Sequence changes in an antibody Fv against a bacterial cupin

Target, a bacterial cupin: MGRTHQPGQSEFKATLPENIDWKPFPAFPSSVRLAVVVGQPAEAAPYVIRVKVPSGVKLMPHSHPEDRVYTVISGIFYIGLGDQFDGGKLQAYPPGSVIVLPGDTSHFHWAKSGEYVTQVTAIGPLGLEYLDPNDDPRNRGDHRGDRD

Starting Fv, numbered sequentially along each chain: VH: EVQLQQSGPELVQPGASVKISCKTSGYFVQFLFIHWVKQSHGKSLEWIGGILMYNGKTSYKQSFKDKATLTVDKSSSTAYMELNSLTSEDSAVYYCATYGFAYWGQGTLVTVSA VL: DILLTQSPAILSVSPGERVSFSCRASQSIDYYLHWFQQRINGSPRLLIEYADILASGIPSRFSGSGSGTDFTLTINSVESEDIADYYCQQVKKLPTTFGSGTKLEIK

A model of the two together, with the target as the first chain:
């Protein structure tokens, strides 16, 4: 019997950094970019994405249903746990850091020391819910993450 | 680019129901939050509610909770709004919008005959 | 719900004139206000997001200003294609709400 591969993993493929296809993502502030590197995040299958967050941008407290593994690709990733944004709870992670974030864990992050890029490896479907609906960019947007 | 294509005009009887569609195309359409907005003739825009394409989670303005039902079909990337128990007050153009309110459908005219 | 009051209801100006549209919120909405243009038989078109950011593809003659409760949309030199209704919208809190609109007429 032939081997069944996960979607997007049936052939050898390499994606060079210059070919990363950065796009806006509806659930993030309008200046944030997301790229799908492997798979289809909306499907119940493995995915790999990259997220680029410009300097000063905050992502307010939210959670994902799926377990995630973050790898910091560039910049300093500041992430904190909890239901309320609190700069005092942020921990800084330099490039090369690997962070396990269990599903349904409320967290927030901030590009406090400039732009950062993370890679997320997970089993989809990708989900994202804000603790406060008024913080959801899909409802109001936060193109000026440093205005507050 | 994201595009929103709505179903065509509806002429319906009082007391009936109508279901209008908003087909999305473009990138990341499964992650869109689709807003629905009512515009009565000569009047302003009124937010009805919205629905997350990915999981069907809804948010409604209180006054529309018993009037409108929002659903999605993930496989066709299409959002739907059903309006029940139609009266002349429901005659309006209905829009869908997404990426906040950056992209709008062309509108669907609903006319409830007397 | 947050009420948005637009004034005046109608603006009538000549081509090339500067025109300003007023929108006032019933409570502070910080900078969470959008402006829209709607031409006859058209869909709303986003002009200004977050009080003062010009939306993609919008001519530079459009600008926005204000914060808190008082907001202004300005067209620095009105053109005939600007004949439309103009709406403000707050996105600070759900339910999101719209103003009653201002109609721009060209003499």
């Amino acid at each position: 019997m032939g081997r069944t591969h996960q979607p997007g993993q049936s052939e050898f493929k390499a994606t060079l950094p210059e070919n990363i296809d950065w796009k806006p993502f509806p659930a993030f502030p309008s200046s944030v970019r997301l790229a799908v590197v492997v798979g289809q995040p909306a499907e119940a299958a493995p995915y790999v994405i990259r997220v680029k967050v410009p300097s000063g941008v905050k992502l307010m407290p939210h959670s994902h249903p799926e377990d995630r593994v973050y790898t910091v690709i560039s910049g300093i990733f500041y992430i904190g746990l909890g239901d309320q944004f609190d700069g005092g709870k942020l921990q800084a992670y330099p490039p090369g850091s690997v962070i396990v974030l269990p599903g349904d864990t409320s967290h927030f992050h901030w590009a406090k020391s400039g732009e950062y890029v993370t890679q997320v490896t997970a089993i989809g479907p990708l989900g994202l819910e804000y603790l406060d609906p008024n913080d959801d960019p899909r409802n109001r947007g936060d193109h000026r993450g440093d205005r507050d | 680019e994201v595009q929103l294509q709505q179903s065509g005009p509806e002429l319906v009887q009082p007391g009936a129901s109508v279901k209008i569609s908003c087909k999305t195309s473009g990138y990341f359409v499964q992650f869109l939050f689709i807003h629905w907005v009512k515009q009565s003739h000569g009047k302003s825009l009124e937010w009805i509610g919205g629905i997350l394409m990915y999981n069907g989670k809804t948010s409604y303005k209180q006054s529309f909770k018993d009037k409108a039902t929002l659903t999605v079909d993930k496989s066709s990337s299409t959002a739907y709004m059903e309006l029940n128990s139609l009266t002349s007050e429901d005659s309006a153009v209905y829009y869908c919008a997404t990426y906040g309110f950056a992209y709008w459908g062309q509108g669907t005219l609903v006319t409830v005959s007397a | 719900d947050i009420l948005l009051t637009q004034s005046p209801a109608i603006l009538s100006v000549s081509p090339g004139e500067r025109v300003s549209f007023s929108c006032r919120a019933s409570q502070s909405i910080d900078y969470y206000l959008h402006w829209f243009q709607q031409r006859i038989n058209g869909s709303p078109r986003l002009l200004i997001e977050y009080a003062d950011i010009l939306a993609s593809g919008i001519p530079s003659r459009f600008s926005g200003s204000g914060s808190g409760t008082d907001f202004t949309l300005t067209i620095n030199s009105v053109e005939s294609e600007d004949i439309a209704d103009y709406y403000c919208q707050q996105v600070k809190k759900l339910p999101t709400t719209f103003g009653s609109g201002t109609k721009l007429e060209i003499k």

Nothing was measured in a laboratory: every structure was computed, and each effect was judged from the predicted interface.

1. VL Y32->W gave a binder predicted to be on par with the parent sequence, here the starting Fv. The CDR-L1 tyrosine had rested against target R140 and hydrogen-bonded to it. Tryptophan kept the packing and reached target H143 but lost the bond, while VH F31 gained a backbone hydrogen bond to target R138. Gains and losses may have cancelled, and the change was not kept.

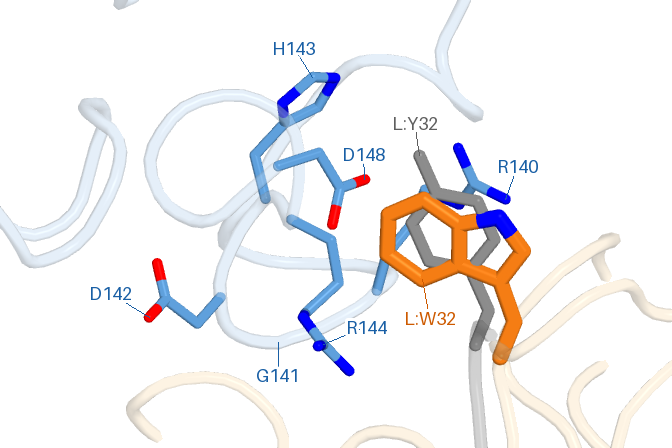
VL Y32->W near target R140 and H143, with the old side chain gray, the new one orange and target residues blue. Dashes in these pictures mark polar contacts in a single prediction; the text follows the consensus of the predictions, so the two can differ.

2. VH F28->E rendered the binder far less potent in the prediction. The CDR-H1 phenylalanine had covered a largely nonpolar patch formed by target K23, P24, F25, P26, L34 and V36. With glutamate, the complex could not be modelled reliably, plausibly because a charged group is costly to bury on such a surface. F28 stayed.

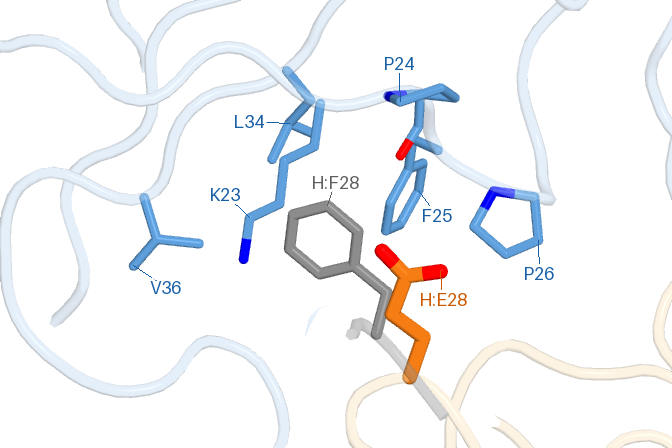
VH F28->E beside target K23 to P26, L34 and V36.

3. With VH F31->L, VH K57->E and VL Y31->S together, the predicted interaction suffered badly. VH F31 had nestled among target F25, P26, P41, A42 and L126, VH K57 had formed a salt bridge with target E129, and VL Y31 had lain against target R144 and R147. No dependable binding geometry emerged. Lost aromatic surface and charge repulsion were both possible causes, but could not be separated. All three changes were dropped.

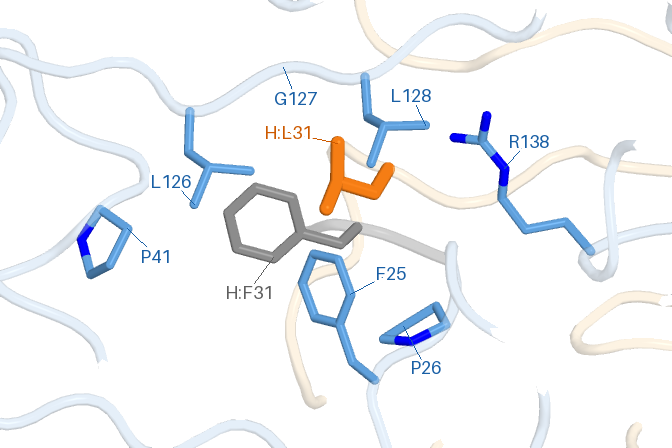
VH F31->L among target F25, P26, P41 and L126.

4. VH F31->T, VH G100->S and VL I53->E gave a binder expected to be much looser than the parent sequence. Threonine removed the ring at VH 31, serine added bulk where the CDR-H3 glycine had grazed target R138, and glutamate replaced an isoleucine lying against target R144. The Fv's placement became too uncertain to show which mattered, and the design was discarded.

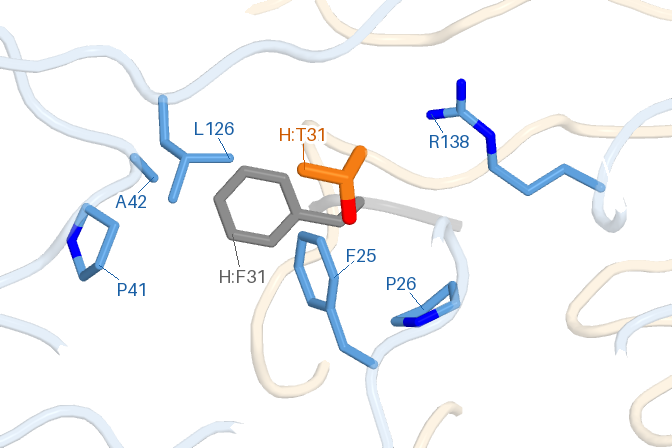
VH F31->T among target F25, P26, P41, A42 and L126.

5. VH Y27->R made the modelled binder neither more nor less potent. Like tyrosine, the CDR-H1 arginine leaned on target K23, though it brought two positive charges close. Elsewhere, hydrogen bonds appeared from the VH F31 backbone to target R138 and from VL Y31 to target D148, while VL E49 approached the similarly charged target D142. The ring seemed dispensable, but the parent sequence was retained.

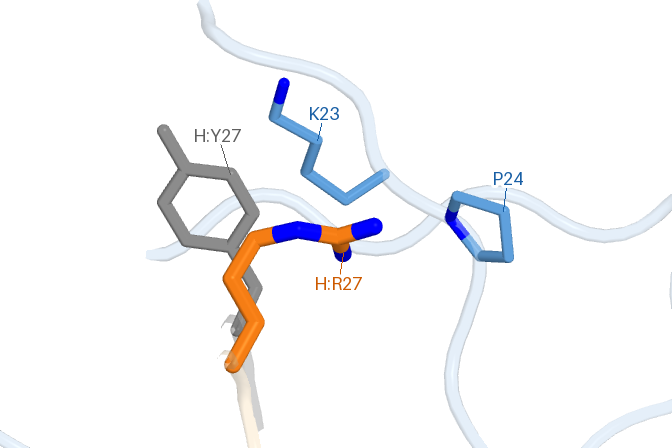
VH Y27->R next to target K23 and P24.

6. With VH Y99->W, the computed interaction benefited. The CDR-H3 tyrosine had touched only target P26, whereas tryptophan spread across P24, F25 and P26. Framework residue VH K74 also gained a hydrogen bond to the backbone of target A42. The broader ring probably covered this nonpolar loop more fully, and the design became the parent sequence.

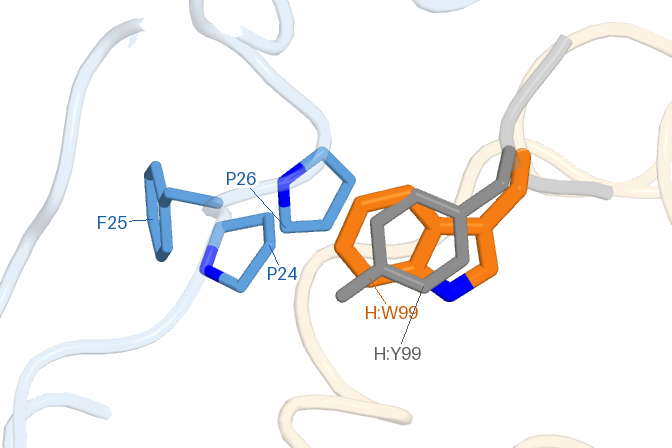
VH Y99->W against target P24, F25 and P26.

7. VL V91->D produced a binder predicted to be far looser. Both side chains at this CDR-L3 position sat against target R140, yet aspartate formed no salt bridge with it. VL Y32 lost its packing with target R140, VL Y50 its packing with target G141, and VH K74 its hydrogen bond. New contacts from VH Y54 to target E129 and VL L94 to target R140 did not compensate. An unpaired charge may have disturbed the site, so proximity to an opposite charge was no guarantee. Valine stayed.

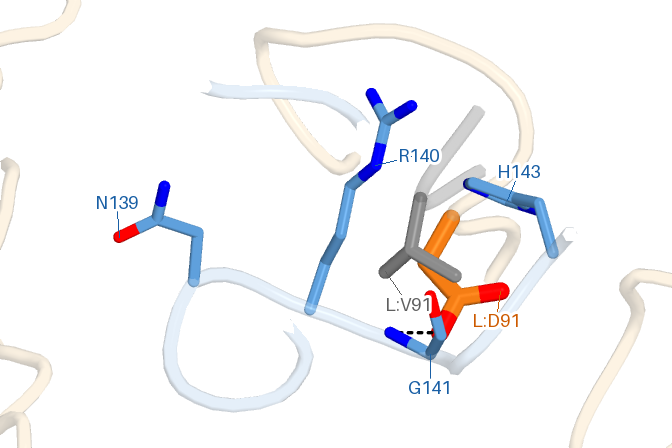
VL V91->D near target N139, R140, G141 and H143.

8. VH F28->I sharply reduced the binder's predicted potency. The ring's contacts with target K23 to P26, L34 and V36 gave way to an unresolved binding mode. Since nonpolar isoleucine failed as glutamate had, the patch probably required the size and flat shape of phenylalanine as well as its hydrophobicity. The change was rejected.

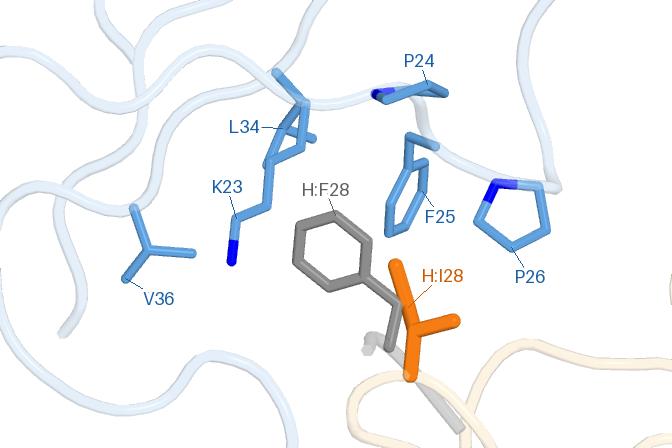
VH F28->I beside target K23 to P26, L34 and V36.

9. The modelled interaction between the target and the VH L32->F variant suffered. Both leucine and phenylalanine touched target P26 from CDR-H1, so the contacts did not explain the loss, although crowding was one possibility. Leucine remained.

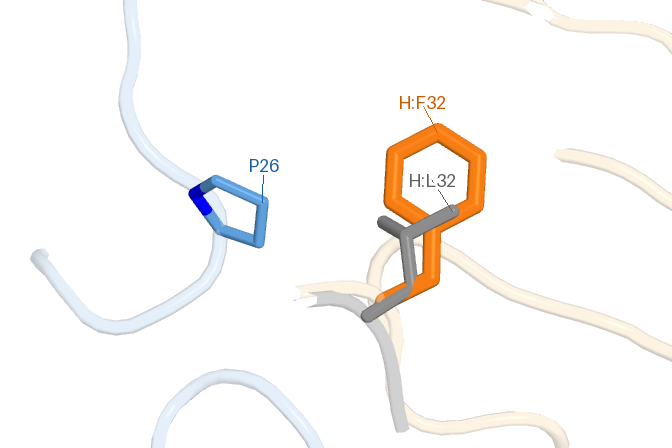
VH L32->F next to target P26.

10. VH A102->L yielded a binder expected to be tighter than the parent sequence. Neither residue at this CDR-H3 position made lasting contact with the target. Elsewhere, VL Y31 and Y32 gained hydrogen bonds to target D148, as did the VH F31 backbone to target R138, while the VH K74 bond and the packing of VL Y50 against target G141 disappeared. The benefit was presumably indirect, perhaps through the seating of the loop. The change was carried forward.

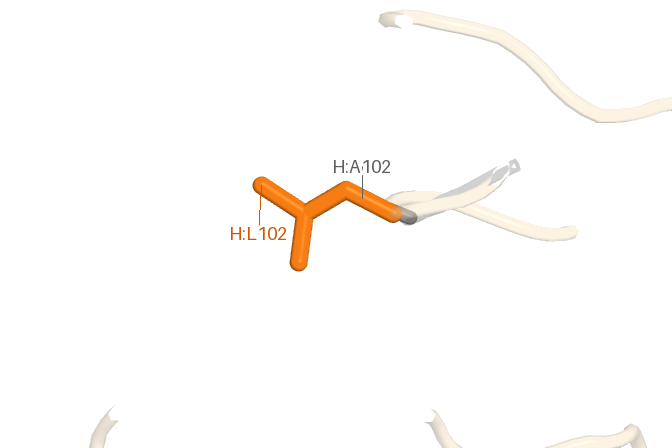
VH A102->L, with no target residue near enough to be drawn.

11. VH Y27->R, VH F28->L and VL L94->S rendered the binder far less potent in the prediction. No trustworthy arrangement replaced the old one, in which VH Y27 had met target K23 and P24, VH F28 had covered its patch, and VL L94 had touched target N139 while its backbone bonded to target N134. Earlier single changes pointed suspicion at the loss of VH F28, but this design did not isolate it. None was kept.

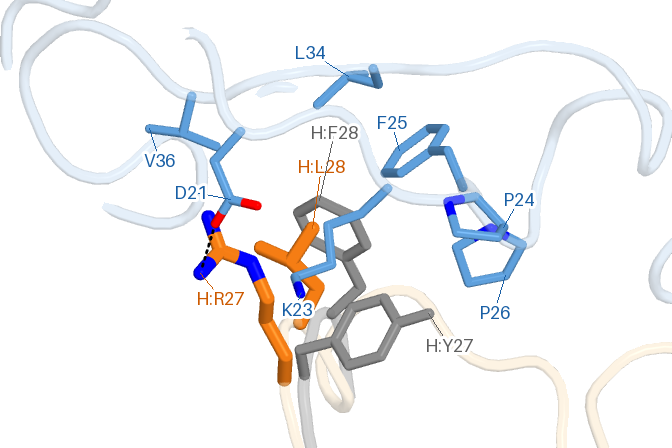
VH F28->L and VH Y27->R near target D21, K23 to P26, L34 and V36.

12. With VH F33->I, VH Y54->L and VL I53->S, the predicted interaction benefited greatly. VH I33 preserved the contact with target R138. In CDR-H2, VH Y54 had touched target G127 and bonded to the backbone of target L128, whereas leucine settled against target A42 and P125, plausibly a good nonpolar match. VL S53 gave up the contact with target R144. Meanwhile, target R140 gained packing from VL Y50 and a hydrogen bond from the VL V91 backbone, and the VH K74 bond returned. No single change could be credited, and all three entered the parent sequence.

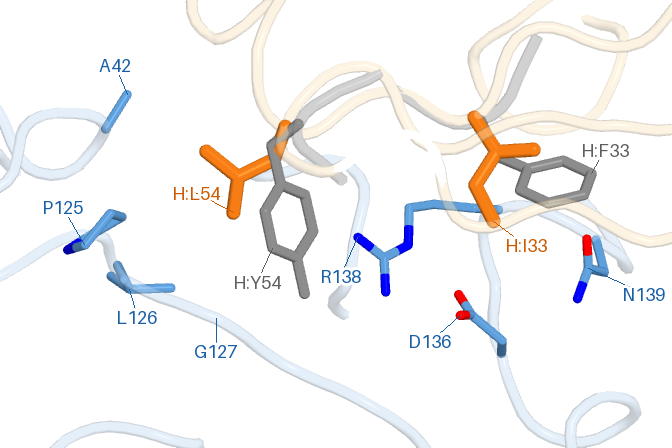
VH Y54->L and VH F33->I near target A42, P125, G127 and R138.

13. VH Y27->R, VL Y32->L and VL S53->V left computed binding about level with the parent sequence. Arginine formed a salt bridge with target D21 but stayed against the positive target K23. VL L32 lost tyrosine's hydrogen bond and only brushed target R140 and H143, while VL V53 just reached target R144. VL K93 gained contact with target N134, but VH F28 lost target P24, and VL Y31 lost its bonds to target R147 and D148. These effects may have balanced, and the changes were not adopted.

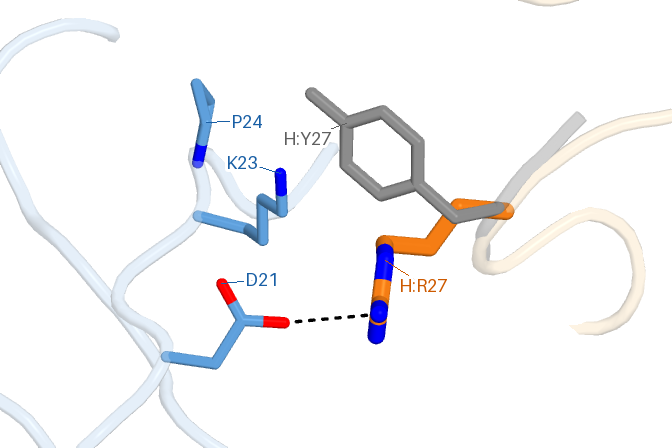
VH Y27->R beside target D21, K23 and P24.

14. VH H35->V made the modelled binder much less potent. The CDR-H1 histidine had hydrogen-bonded to the backbone of target R138 and rested against target N139. With valine, the Fv could not be placed with confidence. A shorter side chain unable to form that bond probably removed an anchor, and histidine was retained.

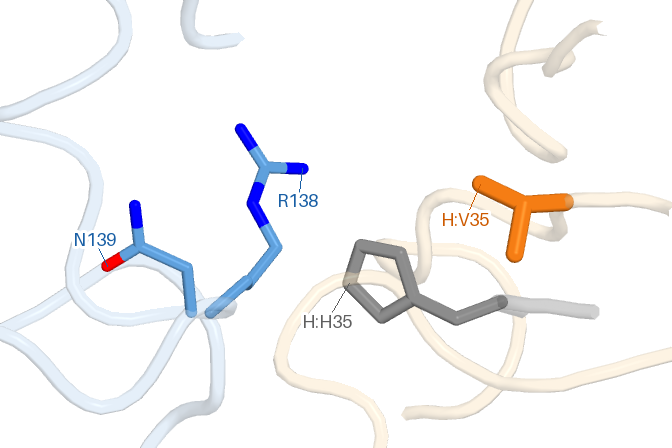
VH H35->V near target R138 and N139.

The best design overall was design 12, predicted to bind far better than the starting Fv through a confidently modelled interface. It carried VH F33->I, Y54->L, Y99->W and A102->L, together with VL I53->S.

Final sequence: VH: EVQLQQSGPELVQPGASVKISCKTSGYFVQFLIIHWVKQSHGKSLEWIGGILMLNGKTSYKQSFKDKATLTVDKSSSTAYMELNSLTSEDSAVYYCATWGFLYWGQGTLVTVSA VL: DILLTQSPAILSVSPGERVSFSCRASQSIDYYLHWFQQRINGSPRLLIEYADSLASGIPSRFSGSGSGTDFTLTINSVESEDIADYYCQQVKKLPTTFGSGTKLEIK

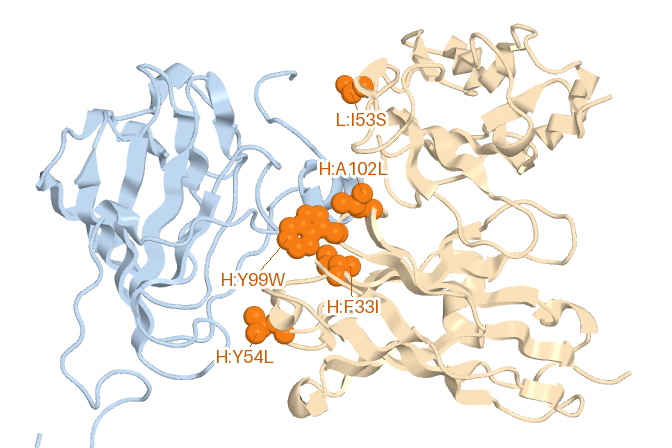
The whole final complex, with the target pale blue, the binder pale orange and side chains that differ from the start as orange spheres.

Against the target's nonpolar surface around P24, F25 and P26, the predictions favored aromatic rings in particular places: phenylalanine at VH 28, tryptophan at VH 99 and probably phenylalanine at VH 31, which was changed only in combinations. At VH 32 they preferred leucine to a ring. Around target R138 to R140, they favored a hydrogen-bonding histidine at VH 35 and a small nonpolar valine at VL 91. They also favored leucine at VH 102, outside the contact surface, and VH I33, VH L54 and VL S53 as a set. Salt bridges from VH K57 to target E129 and VL D52 to target R147 persisted, though neither was tested alone, while VH 27 and VL 32 tolerated substitution. The changes the predictions most clearly argued against were removing the ring at VH 28, replacing VH H35 with valine and placing an acid at VL 91.